Researcher: A surface of strands mixing greasy, aromatic and charged side chains poses a problem: a binder must bury the nonpolar parts without leaving polar groups unpaired. Our site is on a transthyretin-like family protein from Pristionchus.

Target: MSALVSLLLLGTLLSATSGKQIRVEVRGNAACSLENKAGTWAMLELYLDKTQRGIVYFDGQYGAIELGGDFDIEEGKNVTPRVKVTHNCFSSKHEASFIITLDPTQETKEIKLPSLLDLKDLTHFSFTRV

Starting antibody Fv: VH: EVQLVESGGSVVQPGRALRLSCAASGIGSSSPLMYWVRQAPGKGLEWLGVIIGSGGTTYYADSVKGRFTISRDNSKNTLYLQMNSLRIEDTAVYYCAKPGLGRVARGNGMDVWGQGTTVTVSS VL: QSVLTQPRSVSGSPGQSVTISCTGTSSNIGNYNAVSWYQQHPGKAPKFMIYDVSKRPSGVPDRFSGSKSGNTASLIISGLQAEDEADYYCSSYTDNKHIVFGGGTQLTVL

Backbone model:
């Protein structure tokens, strides 16, 4: 191989950024622990940093959470999954929102929520009011 | 069963405004996701936008952003599309749509559709 | 130009199988399991045929099936019948909370 060709290959390698694709899956269950209320709902959105990838919607008192998405990340850098929850569990006239921040990761990962996500009782979750 | 019925379509001149309605009835009609979709004569489907939640959050296709506004009146179970500065290329059948009750929705399950209402923009 | 690319038309004879492709990018089909397929007969509203890539709503015959690989989704119709002659649209969720449709595919049953 000529020196010119070797220089072009080296230049390409030196300018390349290292990236990889990971998949993050979040699973669990959510509930509104009030009595049956027609017209209640919840919407959950998976973010990896600022990029939204998954959305799930359920209507009623209980719903399964299955949120997943593929993300392109810079190798060697952590990303922090977040679940934004929007719901009207307490009042059909008013929405409430909050964010659950999950453990940072660099790898493809399935995250099971540690307990039932009870929209009335968030004592088992760290969350940020929105 | 959820039913959606659009109304308000008519013939209007360019530059005018028109308001479409979508009346929802049945269980689940208070869905947090409602969509508008249109179809020009002989053309494909075009998503126009979504209203999320009780009406506080909307997203629009670039083709209508700034001219069209989606709103809802939850006490009447009615979705609205306010169309301003109408153009000839806005001539279409307009549909409202929503996801099915209790489904895991990953952003685009338009399970329930209305019959459509026709808007014609002509001089 | 549609964000999702579908063939303009496909055809088949009764009893055959056809496949309708829908090609997007990682920003839609690739990153989300949120592909839907709609059937539309002339003068009618679209009918929900497939959701979440491969699931059928109640009342849709099992001869309609869906799949995806990478950035390409497929609708497979086996055992073609005359009433399957219609336009077919794919759709997907996107990174910016939009929904995008394919340009549509006209299926002719010969």
């Amino acid at each position: 191989m000529s020196a010119l060709v070797s220089l072009l290959l080296l230049g390409t390698l030196l300018s390349a950024t290292s990236g990889k694709q990971i998949r993050v899956e979040v699973r669990g269950n959510a509930a509104c622990s009030l009595e049956n209320k027609a017209g209640t709902w919840a919407m959950l959105e998976l973010y990896l940093d600022k990029t939204q990838r998954g959305i799930v919607y359920f209507d009623g008192q209980y719903g399964a959470i299955e949120l997943g998405g593929d993300f392109d990340i810079e190798e060697g850098k952590n990303v922090t999954p977040r679940v934004k929850v929007t719901h009207n569990c307490f009042s059909s006239k008013h929405e409430a929102s909050f964010i659950i921040t999950l453990d940072p990761t660099q790898e493809t990962k399935e995250i099971k929520l540690p307990s039932l996500l009870d929209l009335k009782d968030l004592t088992h979750f760290s969350f940020t009011r929105v | 069963e959820v039913q959606l019925v659009e109304s308000g379509g008519s013939v209007v001149q360019p530059g005018r405004a028109l308001r479409l309605s979508c009346a929802a009835s049945g269980i689940g009609s208070s869905s947090p996701l409602m969509y508008w979709v249109r179809q020009a004569p002989g053309k494909g489907l075009e998503w126009l936008g979504v209203i999320i939640g009780s009406g506080g959050t909307t997203y629009y296709a670039d083709s209508v952003k700034g001219r069209f506004t989606i709103s809802r009146d939850n006490s009447k179970n009615t979705l609205y599309l306010q169309m301003n500065s109408l153009r000839i290329e806005d001539t279409a059948v307009y549909y409202c749509a929503k996801p099915g009750l209790g489904r895991v929705a990953r952003g685009n399950g338009m399970d329930v559709w209305g019959q459509g209402t026709t808007v014609t923009v002509s001089s | 130009q549609s964000v999702l690319t579908q063939p303009r038309s496909v055809s088949g004879s009764p009893g055959q199988s056809v496949t309708i492709s829908c090609t997007g990018t990682s920003s839609n089909i690739g990153n989300y399991n949120a592909v839907s397929w709609y059937q539309q007969h002339p003068g009618k509203a679209p009918k929900f045929m497939i959701y979440d890539v491969s699931k059928r709503p109640s009342g849709v015959p099992d001869r309609f099936s869906g799949s995806k690989s990478g950035n390409t989704a497929s609708l497979i119709i086996s055992g073609l019948q005359a009433e399957d002659e219609a336009d077919y649209y794919c759709s997907s969720y996107t990174d910016n909370k939009h929904i995008v449709f394919g340009g549509g595919t006209q299926l002719t049953v010969l």

Modeller: Every structure and outcome here reflects a computed view of the interface, not a measurement. Numbering runs sequentially along each chain.

Researcher: Would heavy P32S/G102I/V104I hurt how this binder sticks?

Modeller: The start has no reliable placement, so its contacts are unknown. Yes, this is predicted to hurt. The variant cannot be placed either, leaving the loss unexplained. The start remains the parent sequence, which only an improvement replaces.

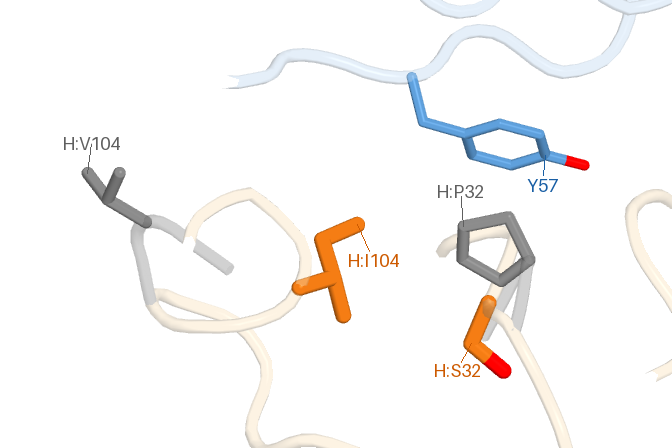
Heavy V104I/P32S near target Tyr57, with old side chains overlaid in gray, new ones orange and target residues blue. In every panel, a dashed line is a polar contact in that particular model; some don't hold up in repeat predictions, and the text doesn't count them.

Researcher: Is heavy L101R/N108Y with light G30V a poorer binder?

Modeller: The old contacts are again unknown. No, it is predicted to bind better, and becomes the parent sequence. Heavy Arg101 rests against target Asp59, while heavy Tyr108 hydrogen-bonds to target Gln52 and leans on Ile55. Light Val30 makes no consistent contact. The heavy pair may anchor the loop, though no mutation is isolated.

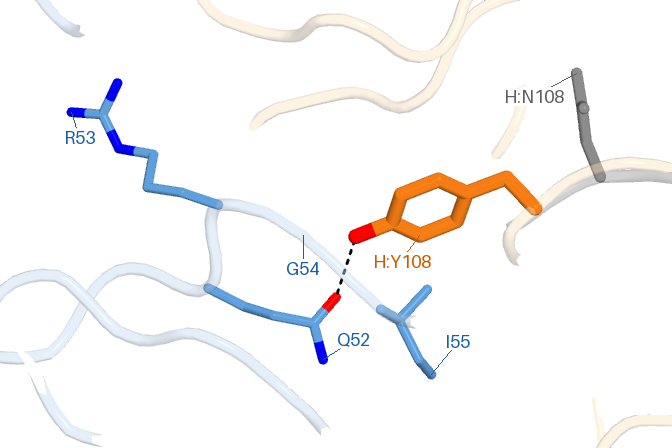
Heavy N108Y beside target Gln52, Arg53, Gly54 and Ile55.

Researcher: Does heavy L33W/R101I with light N33H raise, lower or preserve binding?

Modeller: Heavy Leu33 meets target Met43, heavy Arg101 meets target Asp59, and light Asn33 has no regular partner. Predicted binding falls, and the placement becomes uncertain. Tryptophan may crowd the site, and isoleucine cannot complement aspartate's charge.

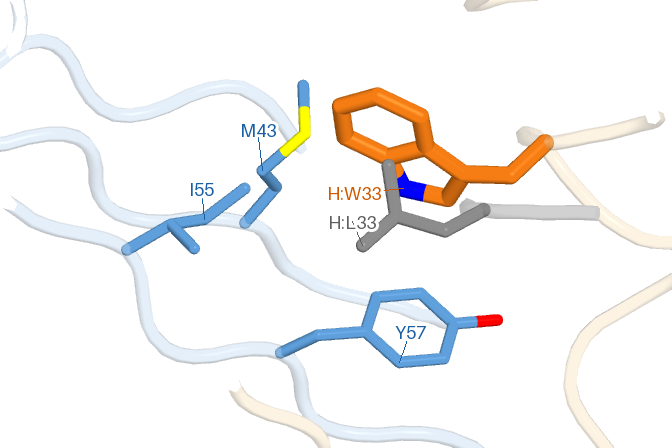
Heavy L33W among target Met43, Ile55 and Tyr57.

Researcher: Would heavy S31R/R106Y hurt?

Modeller: Heavy Ser31 has no lasting contact, and heavy Arg106 grazes target Ile55 and Val56. No real effect is predicted, so the parent sequence stays. The binder shifts, with heavy Arg31 reaching target Gly39, Trp41, Tyr57 and Asp59, and heavy Tyr106 unengaged. Other contacts with target Trp41 and Glu95 disappear, perhaps cancelling the gains.

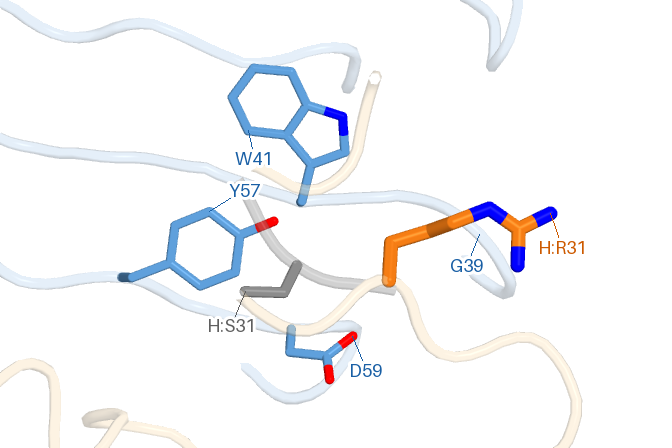
Heavy S31R with target Gly39, Trp41, Tyr57 and Asp59.

Researcher: Is heavy S31T/L33D/A105V/R106Y a poorer binder?

Modeller: Heavy Ser31, Leu33 and Arg106 sit as before, and heavy Ala105 brushes target Val56 and Tyr57. Yes, it is predicted to be far poorer, with no dependable placement. Putting aspartate beside nonpolar target Met43 is one plausible cost.

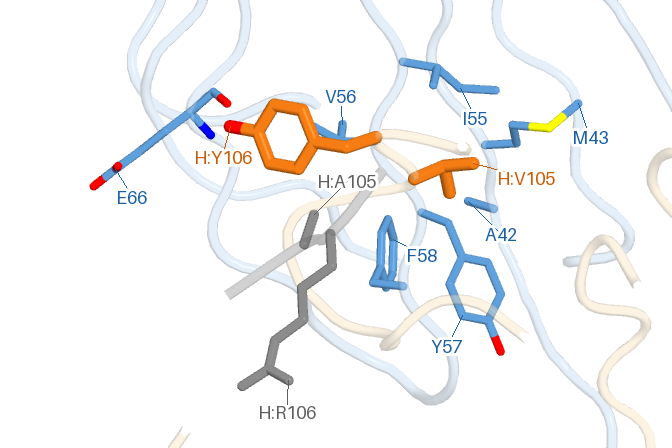
Heavy R106Y/A105V overlaid near target Ile55, Val56, Tyr57 and Glu66.

Researcher: Does heavy A105E with light K97Y raise, lower or preserve binding?

Modeller: Heavy Ala105 has those faint contacts, and light Lys97, in CDR-L3, skims target Tyr47 and Gln52. Predicted binding rises, and both mutations carry forward. Light Tyr97 hydrogen-bonds to target Glu45 and Gln52, while heavy Glu105 contacts little. The binder shifts, pairing heavy Gly102 with target Tyr57 backbone to backbone. These new bonds probably help.

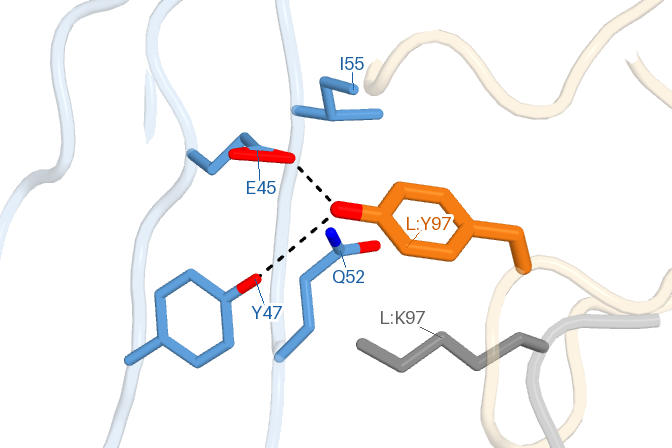
Light K97Y with target Glu45, Tyr47, Gln52 and Ile55.

Researcher: Would heavy V104A/E105A/R106Y hurt?

Modeller: In CDR-H3, Val104 grazes target Glu66, Glu105 grazes target Ile55 and Val56, and Arg106 hydrogen-bonds to target Gly68's backbone. No, it is expected to help, giving the next parent sequence. The new residues touch little, but heavy Arg103 settles against target Ala64 and Ile65. Smaller neighbours may let the loop sit better. Heavy R106Y also appears in neutral and losing variants, so its contribution is unclear.

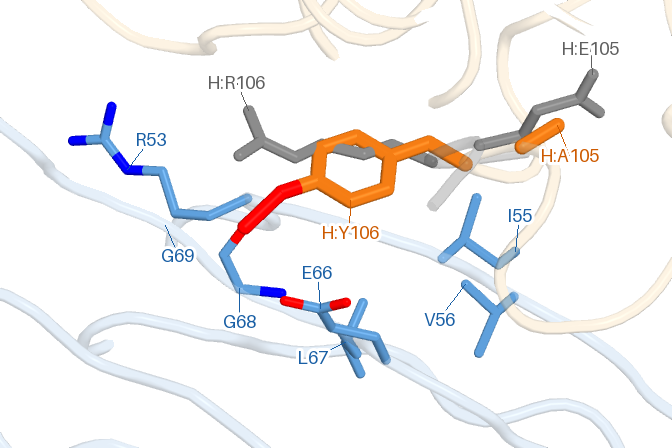
Heavy R106Y/E105A near target Ile55, Val56, Glu66 and Gly68.

Researcher: Is heavy G107K with light Y93K a poorer binder?

Modeller: Heavy Gly107 shares a backbone hydrogen bond with target Ile55, and light Tyr93 hydrogen-bonds to target Gln52. Yes, it is modelled as poorer. Light Lys93 keeps its bond, but heavy Lys107 loses the backbone pairing, and heavy Arg103 loses contacts too. Despite gains by light Asn96, a long side chain replacing glycine may unseat CDR-H3.

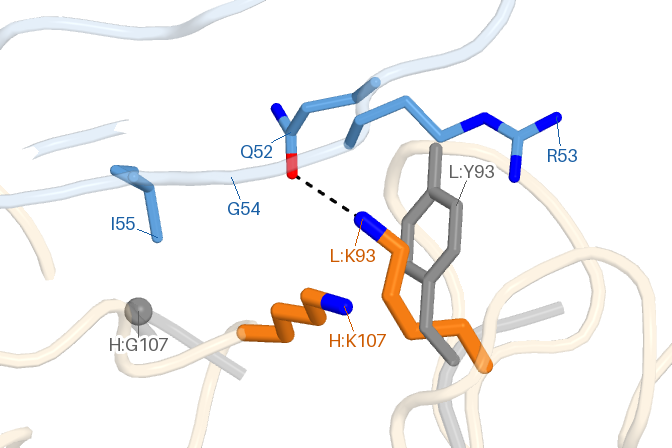
Light Y93K and heavy G107K near target Gln52 and Ile55.

Researcher: Does heavy S30T/S54T/G100E/G102W raise, lower or preserve binding?

Modeller: Heavy Ser30 hydrogen-bonds to target Gly39, and heavy Ser54 skims target Trp41, Asn88 and Glu95. Heavy Gly100 grazes target Tyr57, whose backbone pairs with heavy Gly102. Predicted binding rises, making this the parent sequence.

Heavy Trp102 keeps the pairing and lies against target Phe58 and the stretch from Gln61 to Ile65. Heavy Thr54 hydrogen-bonds to target Glu95, heavy Thr30 retains only packing, and heavy Glu100 stays marginal. Heavy Ala104 gains target Val56 and Leu67 as heavy Arg103 releases target Ala64 and Ile65. Burying the broad indole ring plausibly helps, although the mutations come together.

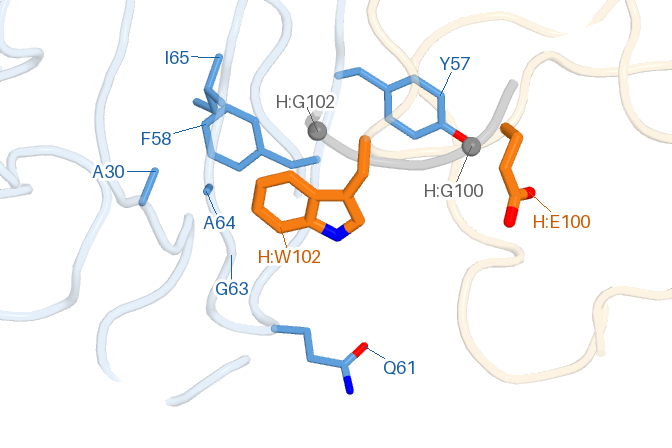
Heavy G102W/G100E with target Tyr57, Phe58, Gln61, Ala64 and Ile65.

Researcher: Would heavy G28A/P32A with light N31L/Y97R hurt?

Modeller: Heavy Gly28 skims target Tyr57 and Asp59, and heavy Pro32 nestles among target Trp41, Met43 and Tyr57. Light Asn31 and Tyr97 hydrogen-bond to target Arg53 and Glu45, respectively. Yes, it is predicted to hurt badly. Heavy Ala28 is unengaged, heavy Ala32 loses target Met43, and light Leu31 merely rests on target Arg53. Light Arg97 forms a salt bridge with target Glu45 but approaches target Lys84. Repulsion and lost packing may outweigh that bridge as the binder shifts.

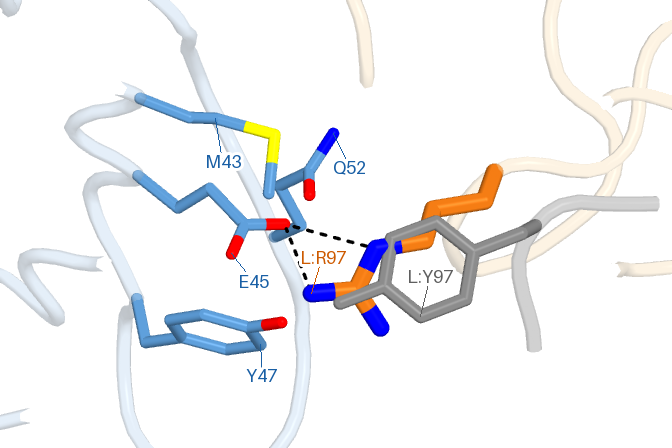
Light Y97R with target Met43, Glu45, Tyr47 and Gln52.

Researcher: Is heavy R103T/A105P/Y106F with light Y32E a poorer binder?

Modeller: Heavy Arg103 brushes target Ile55 and Val56, and heavy Ala105 pairs with target Ile55's backbone. Heavy Tyr106 meets target Phe71, and light Tyr32 meets target Thr51. Yes, far poorer binding is predicted, without a trustworthy placement. Proline lacks an amide hydrogen and restricts the backbone, so it may disrupt the pairing.

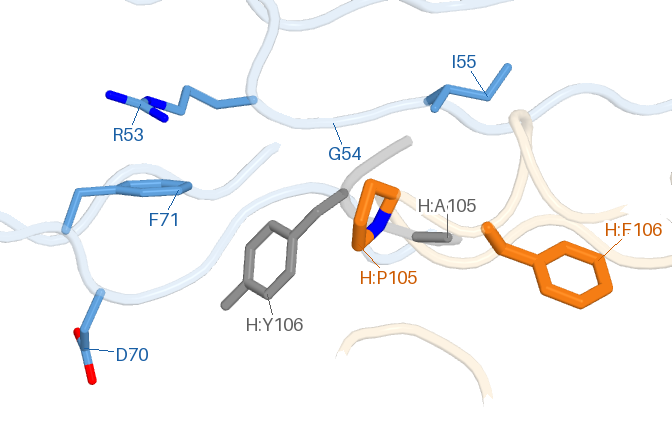
Heavy Y106F/A105P overlaid near target Gly54, Ile55 and Phe71.

Researcher: Does heavy L33F with light Y97F raise, lower or preserve binding?

Modeller: Heavy Leu33 now only grazes target Met43, while light Tyr97 bonds to target Glu45. Predicted binding drops sharply. Heavy Phe33 contacts target Met43, Ile55 and Tyr57, but light Phe97 trades target Glu45 for Ile55, and heavy Ala104 loses its packing. The missing hydroxyl, the added bulk or both could be responsible.

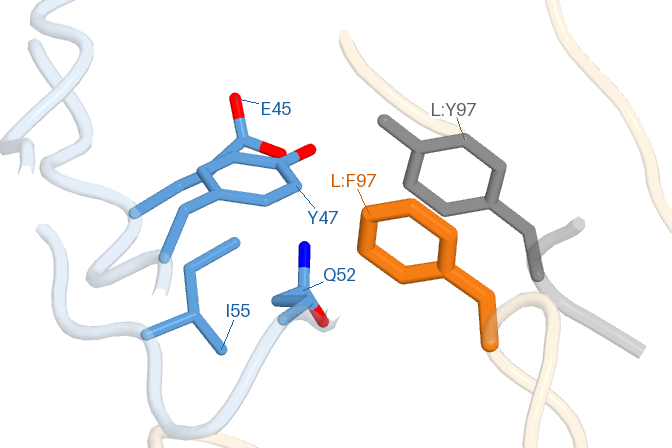
Light Y97F with target Glu45, Tyr47, Gln52 and Ile55.

Researcher: Would heavy R103S/G107D with light Y97G hurt?

Modeller: Both heavy residues lightly touch target Ile55, and light Tyr97 holds target Glu45. Yes, a large loss is predicted, and the placement is unreliable. Glycine removes both ring and hydroxyl, and aspartate may be costly beside a nonpolar side chain.

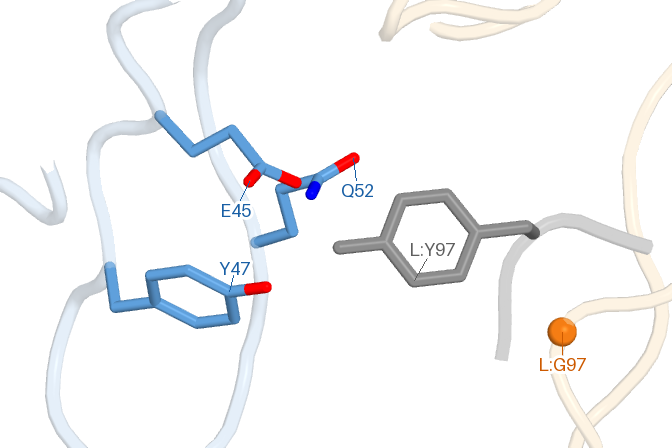
Light Y97G overlaid near target Glu45, Tyr47 and Gln52.

Researcher: Is heavy P32V/E100G with light N31D a poorer binder?

Modeller: Heavy Pro32 sits among target Trp41, Met43 and Tyr57, heavy Glu100 grazes that tyrosine, and light Asn31's backbone bonds to target Arg53. Yes, it is predicted to be much poorer. Heavy Val32 keeps the same partners, but heavy Gly100 and light Asp31 disengage. The binder shifts, and heavy Ser31 and Lys98 lose contacts with target Tyr57. Looser loops may be the cause.

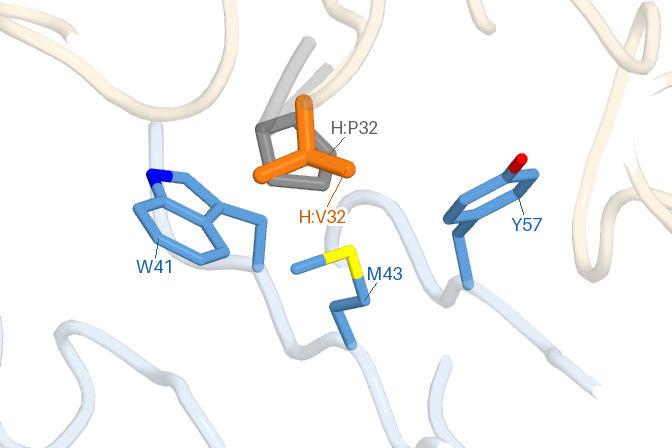
Heavy P32V among target Trp41, Met43 and Tyr57.

Researcher: Which design comes out best?

Modeller: The one carrying heavy S30T/S54T/G100E/L101R/G102W/V104A/R106Y/N108Y and light G30V/K97Y. It has a confidently modelled interface and is predicted to bind far better than the start.

Its sequence: VH: EVQLVESGGSVVQPGRALRLSCAASGIGSTSPLMYWVRQAPGKGLEWLGVIIGTGGTTYYADSVKGRFTISRDNSKNTLYLQMNSLRIEDTAVYYCAKPERWRAAYGYGMDVWGQGTTVTVSS VL: QSVLTQPRSVSGSPGQSVTISCTGTSSNIVNYNAVSWYQQHPGKAPKFMIYDVSKRPSGVPDRFSGSKSGNTASLIISGLQAEDEADYYCSSYTDNYHIVFGGGTQLTVL

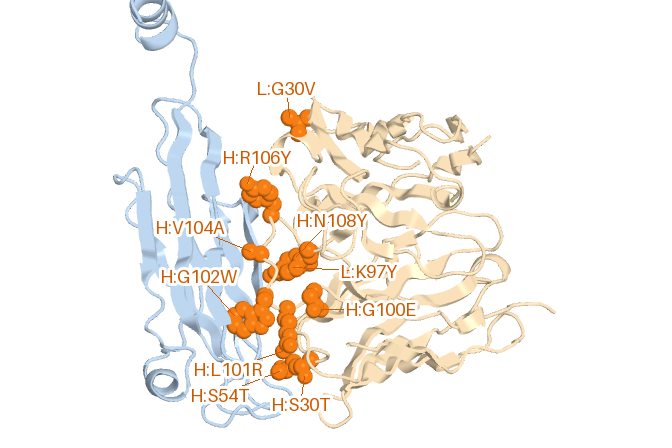
The final complex, with the target pale blue, the binder pale orange and mutated side chains as orange spheres.

Researcher: What does this target want from a binder?

Modeller: The predictions favor a CDR-H3 whose backbone pairs with target Ile55 and Tyr57, through heavy Ala105 and Trp102. Around it, they favor a broad aromatic at heavy 102 against target Phe58, a positive charge at heavy 101 for a salt bridge to target Asp59, and small residues at heavy 104, 105 and 107. Heavy Pro32 fits against target Trp41, Met43 and Tyr57. Hydroxyls suit the polar partners: light Tyr97 for target Glu45, light Tyr93 for target Gln52, and heavy Thr54 for target Glu95. Heavy Tyr106 and Tyr108 add aromatic packing.

They disfavor bulky aromatics or aspartate at heavy 33, proline at heavy 105, charge at heavy 107, and replacing heavy Pro32 or light Tyr97. Each preference is an inference, because every variant changes more than one position.